User: I have a nanobody and its target, a TIGR00725 family protein from Bacillota, and I want to learn what makes a binder better here.
Target sequence: MKIMIAGAWDETNENLLSSAFQIAKVAAEKKHIIITGGGTGIPNSATHGALAVNGISIAYSNEGHCEGGHEPATFRVATEMGWDGRSVLAVKSSDLLIVIGGCNGTLNEITLAYLNNIPIWVLEDSSEMICRLKNFLYEGKYIDKRKNVEIEFFNSAQSMIEKLNSKNILQN
Starting nanobody sequence: QVQLVESGGGLVQAGGSLRLSCAASGFTIKKRLNYWYRQAPGKEREWVAAIINKDSLKEYADSVKGRFTISRDNAKNTVYLQMNSLKPEDTAVYYCYVDYGKDYWGQGTQVTVSA

A model of the two together, with the target as the first chain:
């Protein structure tokens, strides 16, 4: 699978950064490809998690070809599409969206995944936005009554890792 | 204003040890991802070690596991790389790297390991 790991570029919580690293490391050990929007914080931690096991990662950058990039990503896609346009490509290239904290940019990626029927896993209570989103949801798990995909909440990085190691990661 | 300054490199015989330091200024390293990279002559820059949490999450490239130890002193705003049992193939320029709004690299410190 291609698994996007999303979260804040300016994340400073060491537990969230560690969670992103370990989740990406386990996913890459299982031969999943790690997708990020590039940049710093959660995306950077996820990319290094994949690198720690010689895994494959793809960074969809809003930057141009000649600008600096994430040296650890296996592939860098220099989109020049701006922050929001890059997110469309990153999300639509993914089979699963994993969310670790984040603010409005991450919320945009959640709604893009929902509109495209891409499964969404969220680290519970990982940011104020995530706490508020949880209270917004129809039946605690859908963005609206269309019920495109369930937003699945995990109470820990370890529970997410346990599901990544299971035989039924995506049921459908 | 963000600066990373590596020190502690030098010439050492195989089997020897060195301790590299990366002193950061303009930001606090304890809430950032801290890495060591190296670049040997004519090769691509390669990742060596990462530290996310000083107590529990440290990771190493396979080529250095068991020989190198990354650590962080938050009071001194400094990241260290303890390099033991050095081999000639460890000869490289060593860079510290921190993500802080963008990619920040130190100027590098040369490590030369003679046979």
């Amino acid at each position: 699978m291609k698994i996007m790991i999303a979260g804040a570029w300016d994340e400073t919580n060491e537990n969230l950064l560690s969670s992103a690293f370990q989740i990406a490391k386990v996913a890459a050990e299982k031969k999943h490809i790690i997708i990020t929007g590039g940049g710093t914080g959660i995306p950077n931690s996820a990319t290094h998690g994949a690198l720690a096991v010689n895994g494959i990662s793809i960074a969809y950058s809003n930057e141009g070809h000649c600008e600096g990039g994430h040296e650890p990503a296996t592939f860098r896609v220099a989109t020049e599409m701006g922050w929001d346009g890059r997110s469309v490509l990153a999300v639509k290239s993914s089979d699963l969206l994993i969310v670790i904290g984040g603010c409005n940019g991450t919320l945009n990626e959640i709604t893009l995944a929902y509109l495209n029927n891409i499964p969404i896993w969220v680290l519970e209570d990982s940011s104020e936005m995530i706490c508020r989103l949880k209270n917004f949801l129809y039946e605690g798990k859908y963005i609206d009554k269309r019920k495109n995909v369930e937003i699945e909440f995990f109470n820990s990085a370890q529970s997410m890792i346990e599901k990544l190691n299971s035989k039924n990661i995506l049921q459908n | 204003q963000v600066q990373l300054v590596e020190s502690g490199g030098g010439l050492v015989q195989a089997g020897g040890s060195l301790r590299l330091s990366c002193a950061a200024s303009g930001f606090t390293i304890k809430k950032r991802l801290n890495y060591w990279y190296r670049q040997a002559p004519g090769k691509e820059r390669e990742w060596v070690a990462a530290i996310i949490n000083k107590d529990s999450l440290k990771e190493y490239a396979d080529s250095v596991k068991g020989r190198f130890t990354i650590s962080r002193d938050n009071a001194k705003n400094t990241v260290y790389l303890q390099m033991n049992s050095l081999k000639p193939e460890d000869t490289a320029v060593y860079y510290c790297y921190v993500d802080y709004g963008k990619d920040y690299w130190g100027q590098g410190t040369q490590v030369t390991v003679s046979a």
Which part of the target does the nanobody sit on?

Model: It covers a face built from helices and nearby loops. The helices supply Glu14, Leu17, Ser18, Phe21, Gln22, Lys25, Asn44 and His48; the loops supply Asp10, Thr12, Thr40, Gly41 and His70, among others. So the site has a greasy center at Leu17 and Phe21, with polar and charged groups around it. Residues are numbered sequentially along each chain, not by an antibody scheme. The structures and the effects on binding alike come from a structure prediction model's assessment of the interface, not from measurement.

User: Start with CDR3. What does isoleucine in place of the binder's Tyr97 do?

Model: This mutation is predicted to weaken binding greatly, so the working design stays as it is. Tyr97 hydrogen-bonds to the target's Asn44. Isoleucine's side chain cannot form a hydrogen bond, which probably matters here. The model finds no reliable placement for the variant, so there are no new contacts to read.

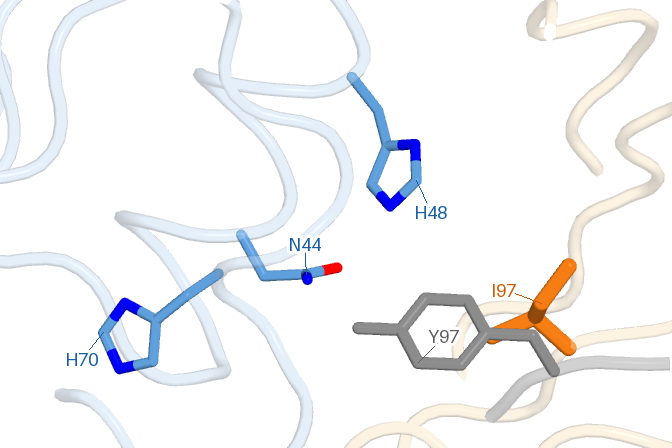
Isoleucine in place of Tyr97, with the old side chain in gray, the new one in orange and the target's Asn44, His48 and His70 in blue. Only one of the repeated predictions is pictured each time, with dashes for its possible hydrogen bonds; the text counts only contacts that most of the models share.

User: And arginine in place of Tyr97, which can at least form hydrogen bonds?

Model: Binding is again predicted to weaken greatly, and Tyr97 stays. Arginine can hydrogen-bond, but it is charged and has no aromatic ring. Taken with the isoleucine trial, this suggests that neither greasiness nor hydrogen-bonding ability is enough alone, and that tyrosine's mix of the two suits the spot near Asn44. Once more the predicted placement is unreliable.

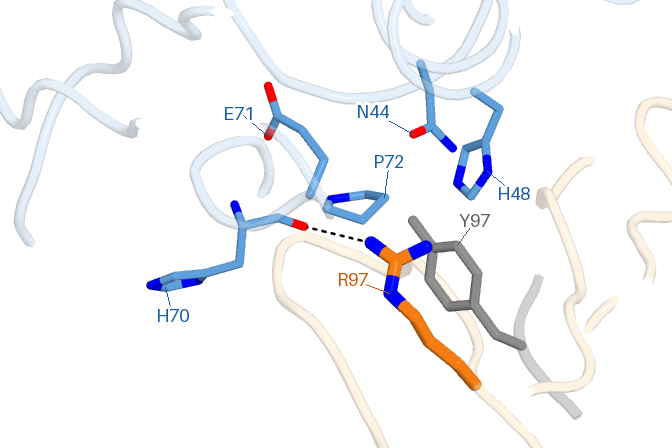
Arginine in place of Tyr97, near the target's Asn44, His48, His70, Glu71 and Pro72.

User: Next, CDR1. How does glutamine in place of Tyr35 fare?

Model: A large loss of binding is predicted, and the mutation is dropped. Tyr35 hydrogen-bonds to the target's Asn44 and His48 and also lies against His48. Glutamine is polar but has no ring to set against the histidine, a likely reason for the loss. No dependable pose emerges to show what glutamine touches instead.

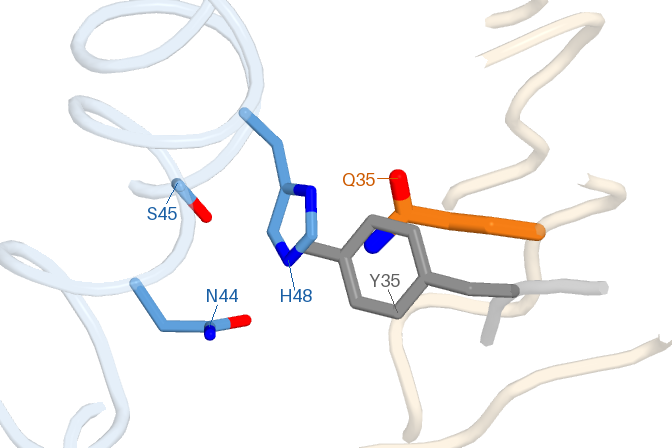
Glutamine in place of Tyr35, beside the target's Asn44, Ser45 and His48.

User: What about glutamine in place of Glu59 in CDR2? The two are almost the same size.

Model: It is predicted to weaken binding, plainly though not as severely as the mutations so far, and Glu59 is kept. This glutamate forms a salt bridge with the target's Lys25 and rests against Phe21. Glutamine keeps the approximate size but loses the negative charge, so the charge pairing with Lys25 is probably what counts. The variant's own contacts can't be read with confidence.

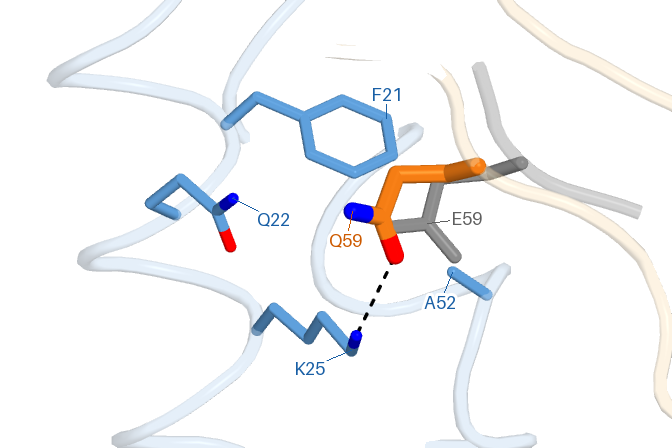
Glutamine in place of Glu59, near the target's Phe21, Gln22, Lys25 and Ala52.

User: Back in CDR3, what happens with tyrosine in place of Asp99?

Model: Binding is predicted to weaken greatly, and the working design is unchanged. Asp99 sits against the target's Thr40 and Asn44 and hydrogen-bonds to the backbone of Gly41. Tyrosine is much bulkier and uncharged, so it probably fits poorly where a small acid sat. The model can't place this variant reliably either.

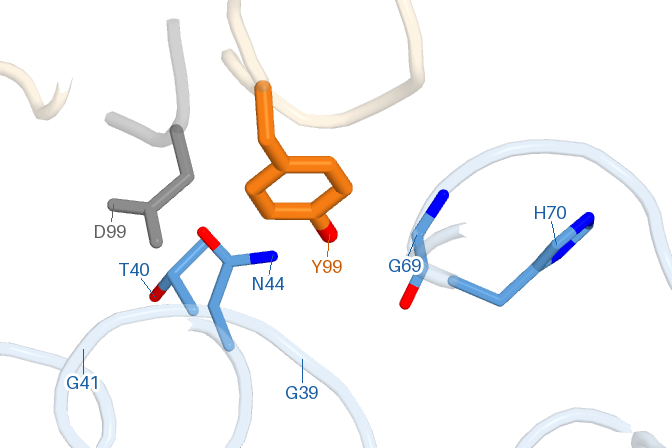
Tyrosine in place of Asp99, near the target's Gly39, Thr40, Gly41, Asn44, Gly69 and His70.

User: Leu57 in CDR2 touches Ser18, Phe21 and Gln22 on the target. What does glutamate in its place do?

Model: This mutation is predicted to strengthen binding greatly, and Glu57 joins the working design. Leucine's greasy contacts give way to a hydrogen bond with Ser18, and a polar side chain may suit the polar residues here better. Other contacts shift too: the binder's Leu33 and Ala50 now meet Phe21, and Arg32 hydrogen-bonds to the backbone of Glu11, while Tyr35 loses its hydrogen bond to Asn44. These changes don't fully account for so large an effect.

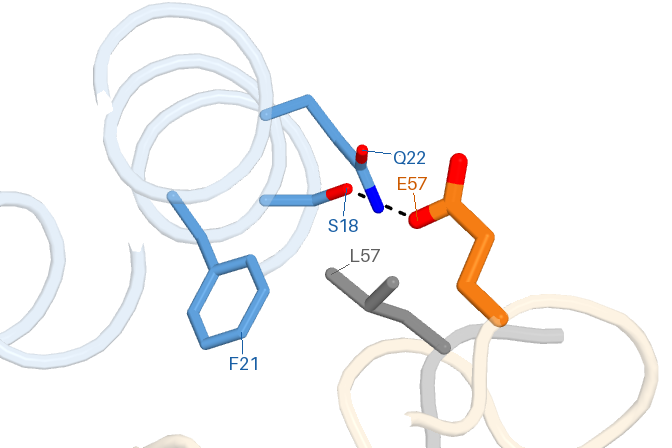
Glutamate in place of Leu57, with the target's Ser18, Phe21 and Gln22.

User: Now three mutations at once: leucine in place of Ile52, aspartate in place of Ser56 and lysine in place of Gly101. What is the result?

Model: Together they are predicted to strengthen binding, and all three are carried forward. Leu52 still lies on the target's Phe21 but now reaches Gln22 rather than Ser18. Asp56, like the serine before it, has no lasting contact with the target. Lys101 settles against Asp10, where opposite charges plausibly help. Elsewhere Tyr37 and Trp105 gain contact with His70, while Glu57's bond to Ser18 and Arg72's salt bridge with Glu14 disappear. The trial can't say which mutation deserves the credit.

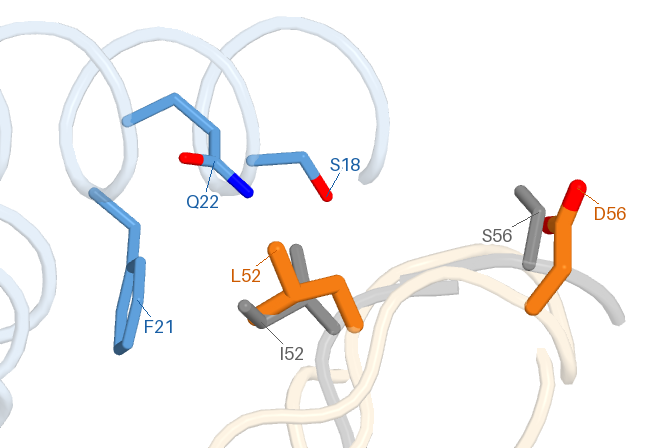
Leucine in place of Ile52 and aspartate in place of Ser56, with the target's Ser18, Phe21 and Gln22.

User: Does histidine in place of Lys30, in CDR1, change anything?

Model: Predicted binding is essentially unchanged, and the working design keeps Lys30. Both side chains only graze the target's Glu14, which probably explains why the swap matters so little. The bonds from Glu57 to Ser18 and from Arg72 to Glu14 reappear, while Tyr37 loses its packing against His70, with no clear net effect.

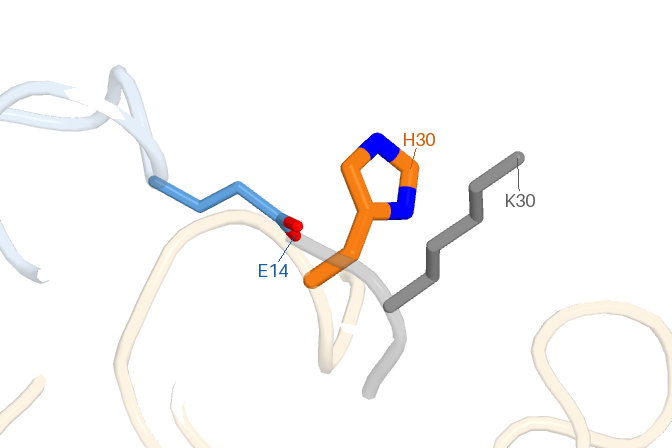
Histidine in place of Lys30, near the target's Glu14.

User: Position 52 now holds leucine. Would phenylalanine in place of Leu52 make more of the target's Phe21?

Model: No, it is predicted to weaken binding greatly, so Leu52 remains. Phenylalanine still meets Phe21, but touches Ser18 instead of Gln22. Some hydrogen bonds even appear, such as one from Glu59 to Gln22, while Ala50 loses its contact with Phe21. The larger ring may crowd this part of the interface, though the contacts alone don't explain the size of the drop.

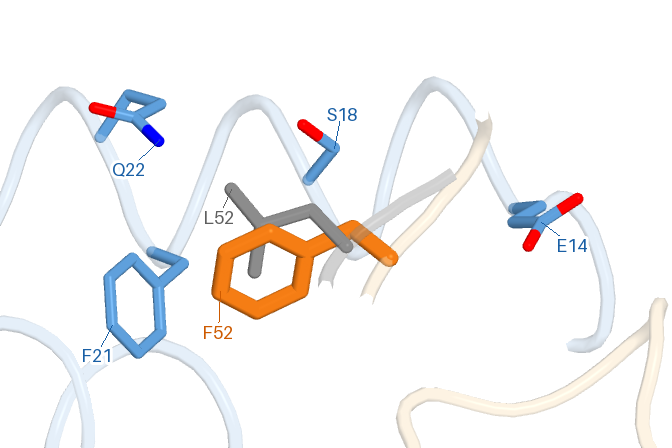
Phenylalanine in place of Leu52, near the target's Glu14, Ser18, Phe21 and Gln22.

User: What of valine in place of Ile29, a slightly smaller side chain in CDR1?

Model: It is predicted to strengthen binding, and Val29 is carried forward. Neither side chain has a steady contact with the target, and no other contact changes. The contacts therefore give no reason for the gain; any effect would have to be indirect.

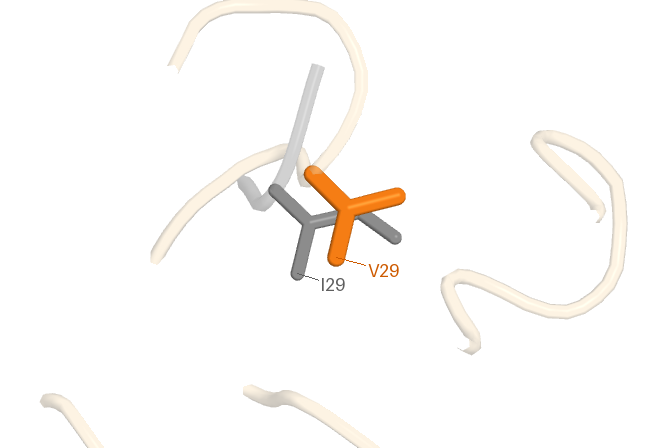
Valine in place of Ile29, where no target residue is close enough to be drawn.

User: Leu33 faces the greasy center of the site. How does phenylalanine in place of Leu33 do?

Model: Binding is predicted to weaken greatly, and Leu33 stays. The new side chain touches the same target residues as the old: Leu17, Ser18 and Phe21. Around it, though, Tyr37 loses a hydrogen bond to His70, Ala50 loses Phe21 and Leu52 loses Gln22. A likely reading is that the extra bulk disturbs its neighbors, since greasiness itself is preserved.

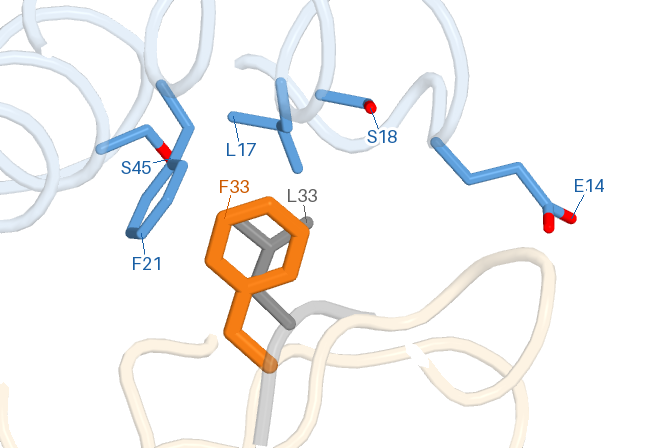
Phenylalanine in place of Leu33, with the target's Glu14, Leu17, Ser18, Phe21 and Ser45.

User: Another set of three: arginine in place of Lys31, phenylalanine in place of Tyr35 and glycine in place of Tyr97. What happens?

Model: The combination is predicted to weaken binding greatly, and none of it is kept. Arg31 still lies along the target's Glu14 and adds a salt bridge to it. Phe35 keeps its place against His48. Gly97, however, has no side chain to replace Tyr97's hydrogen bond to Asn44 or its packing against His70. That loss may well contribute, given the earlier trials at position 97, but the three mutations can't be separated here.

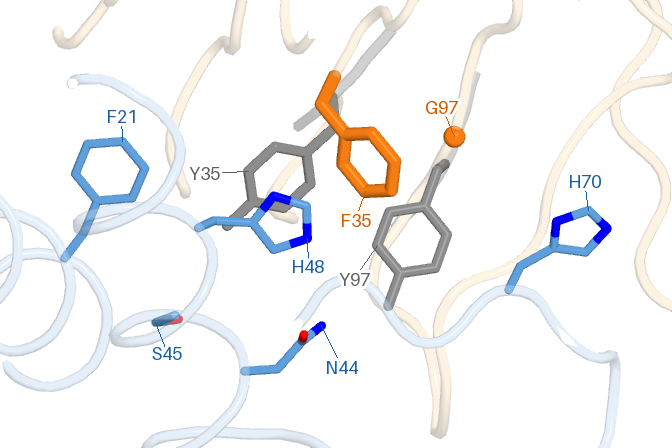
Phenylalanine in place of Tyr35 and glycine in place of Tyr97, with the target's Phe21, Asn44, Ser45, His48 and His70.

User: Take position 35 alone, then. What does lysine in place of Tyr35 do?

Model: It is predicted to weaken binding greatly, and Tyr35 is retained. In the working design the tyrosine lies against the target's His48. With lysine, the whole nanobody is modelled in a different pose, where the new side chain makes only slight contact with Glu67 and Glu71. Lysine has a positive charge and no ring, so it probably can't replace the tyrosine beside His48.

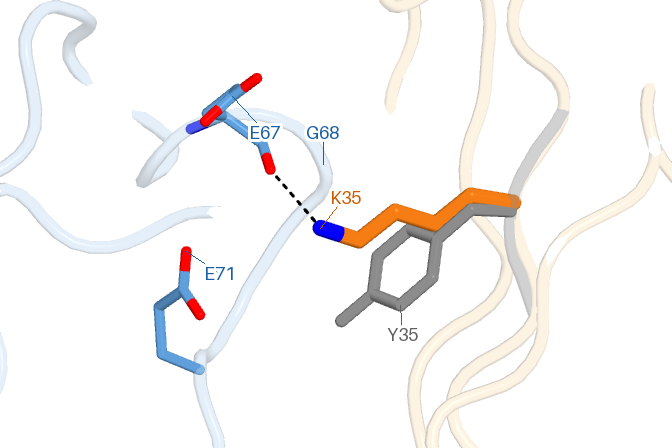
Lysine in place of Tyr35, with the old binder laid onto the new pose and the target's Glu67, Gly68 and Glu71 drawn.

User: And leucine in place of Asn34, right beside it?

Model: This mutation is predicted to strengthen binding, and Leu34 enters the working design. Neither asparagine nor leucine at 34 holds a steady contact with the target. The visible changes are nearby: Arg32 now packs against Glu14 and forms a salt bridge with it, and Asn53 touches Ser18. The gain may therefore be indirect, through the neighboring loops, but that is only an inference.

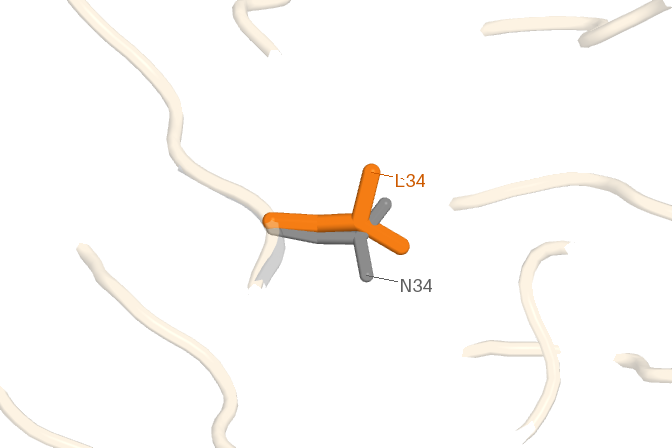
Leucine in place of Asn34, where no target residue is close enough to be drawn.

User: Asp103, in CDR3, hydrogen-bonds to the backbone of the target's His70. What does histidine in its place do?

Model: It leaves predicted binding about the same, and the working design keeps Asp103. The histidine gives up that hydrogen bond but packs against Thr40 and His70. One kind of contact seems to make up for the other.

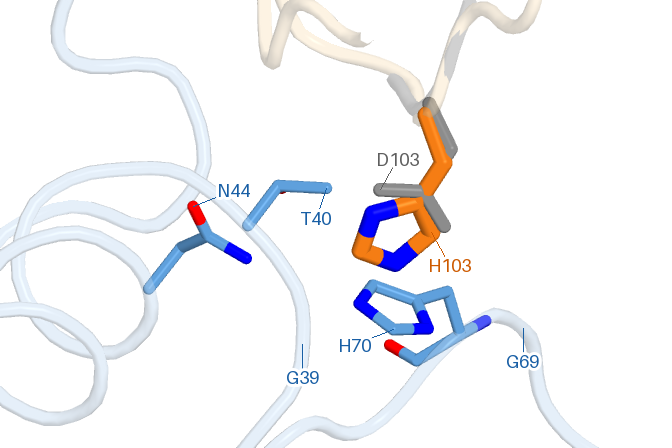
Histidine in place of Asp103, near the target's Gly39, Thr40, Asn44, Gly69 and His70.

User: With Leu34 now in place, does lysine in place of Tyr35 behave any differently?

Model: It does not: the mutation is still predicted to weaken binding greatly, and Tyr35 stays. The nanobody again moves to another pose, in which Lys35 just brushes Glu67 and the tyrosine's contact with His48 is gone. The new leucine next door doesn't make lysine any more acceptable, which fits the idea that an aromatic ring is needed here.

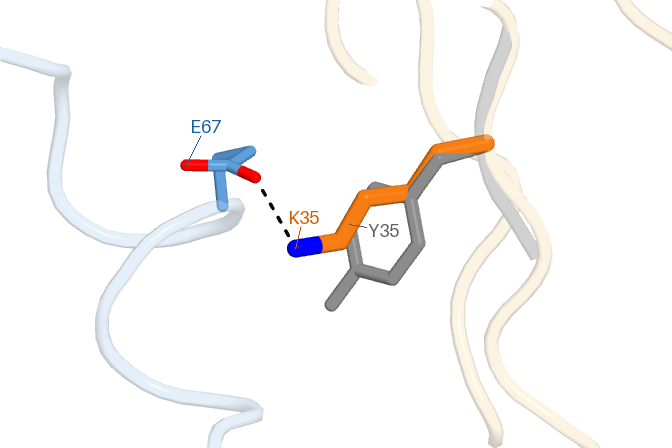
Lysine in place of Tyr35 in the design with Leu34, with the old binder laid onto the new pose and the target's Glu67 drawn.

User: Ala50 is a small residue in CDR2. What about glutamate in its place?

Model: A large weakening of binding is predicted, and Ala50 is kept. The alanine sits against the target's Phe21. Glutamate is larger and charged, a poor match for that greasy ring, which probably explains the loss. The model gives no trustworthy placement for the variant.

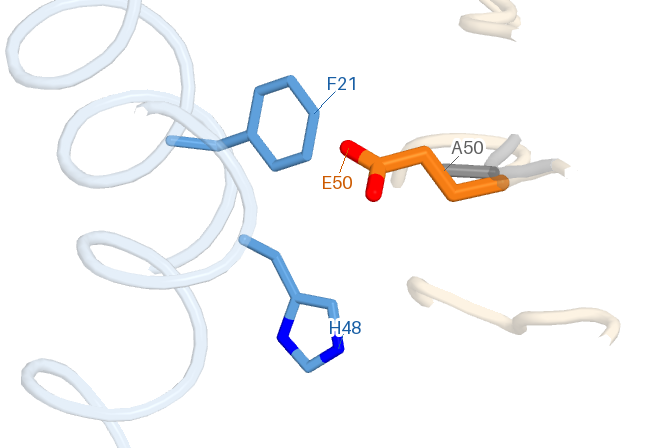
Glutamate in place of Ala50, with the variant laid onto the earlier design's pose and the target's Phe21 and His48 drawn.

User: So which design comes out best overall?

Model: It is the working design with Val29, Leu34, Leu52, Asp56, Glu57 and Lys101, and it is predicted to bind far more strongly than the start. Whether it binds in reality is unknown.
Final nanobody sequence: QVQLVESGGGLVQAGGSLRLSCAASGFTVKKRLLYWYRQAPGKEREWVAAILNKDDEKEYADSVKGRFTISRDNAKNTVYLQMNSLKPEDTAVYYCYVDYKKDYWGQGTQVTVSA

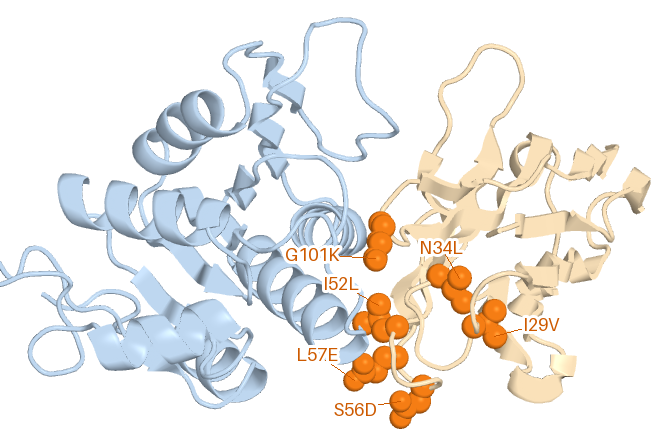
The whole final complex, with the target in pale blue, the nanobody in pale orange and the side chains that differ from the start as orange spheres.

User: What does this target want from a binder, then?

Model: The predictions favor tyrosine at 97, near Asn44 and His70, and tyrosine at 35, against His48. Isoleucine and arginine fail at 97, as do glutamine and lysine at 35. Whether position 35 needs its hydroxyl is unsettled, because phenylalanine was tried only alongside other mutations.

Acids are favored at 59, to pair with Lys25, and at 99, beside Thr40, Asn44 and Gly41. Glutamate is also clearly preferred to leucine at 57, although its hydrogen bond to Ser18 comes and goes and is absent from the final model.

Around Leu17 and Phe21, the predictions favor greasy side chains of modest size: leucine at 33 and 52, alanine at 50. Phenylalanine is costly at 33 and 52, and so is a charge at 50. The swap from isoleucine to leucine at 52 was never tested alone, nor were Asp56 and Lys101, so their separate value is open.

Some positions are forgiving: 30 accepts lysine or histidine, and 103 accepts aspartate or histidine. Others matter without steady contact, since Val29 and Leu34 are both predicted to help, for reasons the contacts leave partly or wholly unexplained. The things to avoid are extra bulk at the greasy center, loss of the tyrosines at 35 and 97, and loss of the acids at 59 and 99.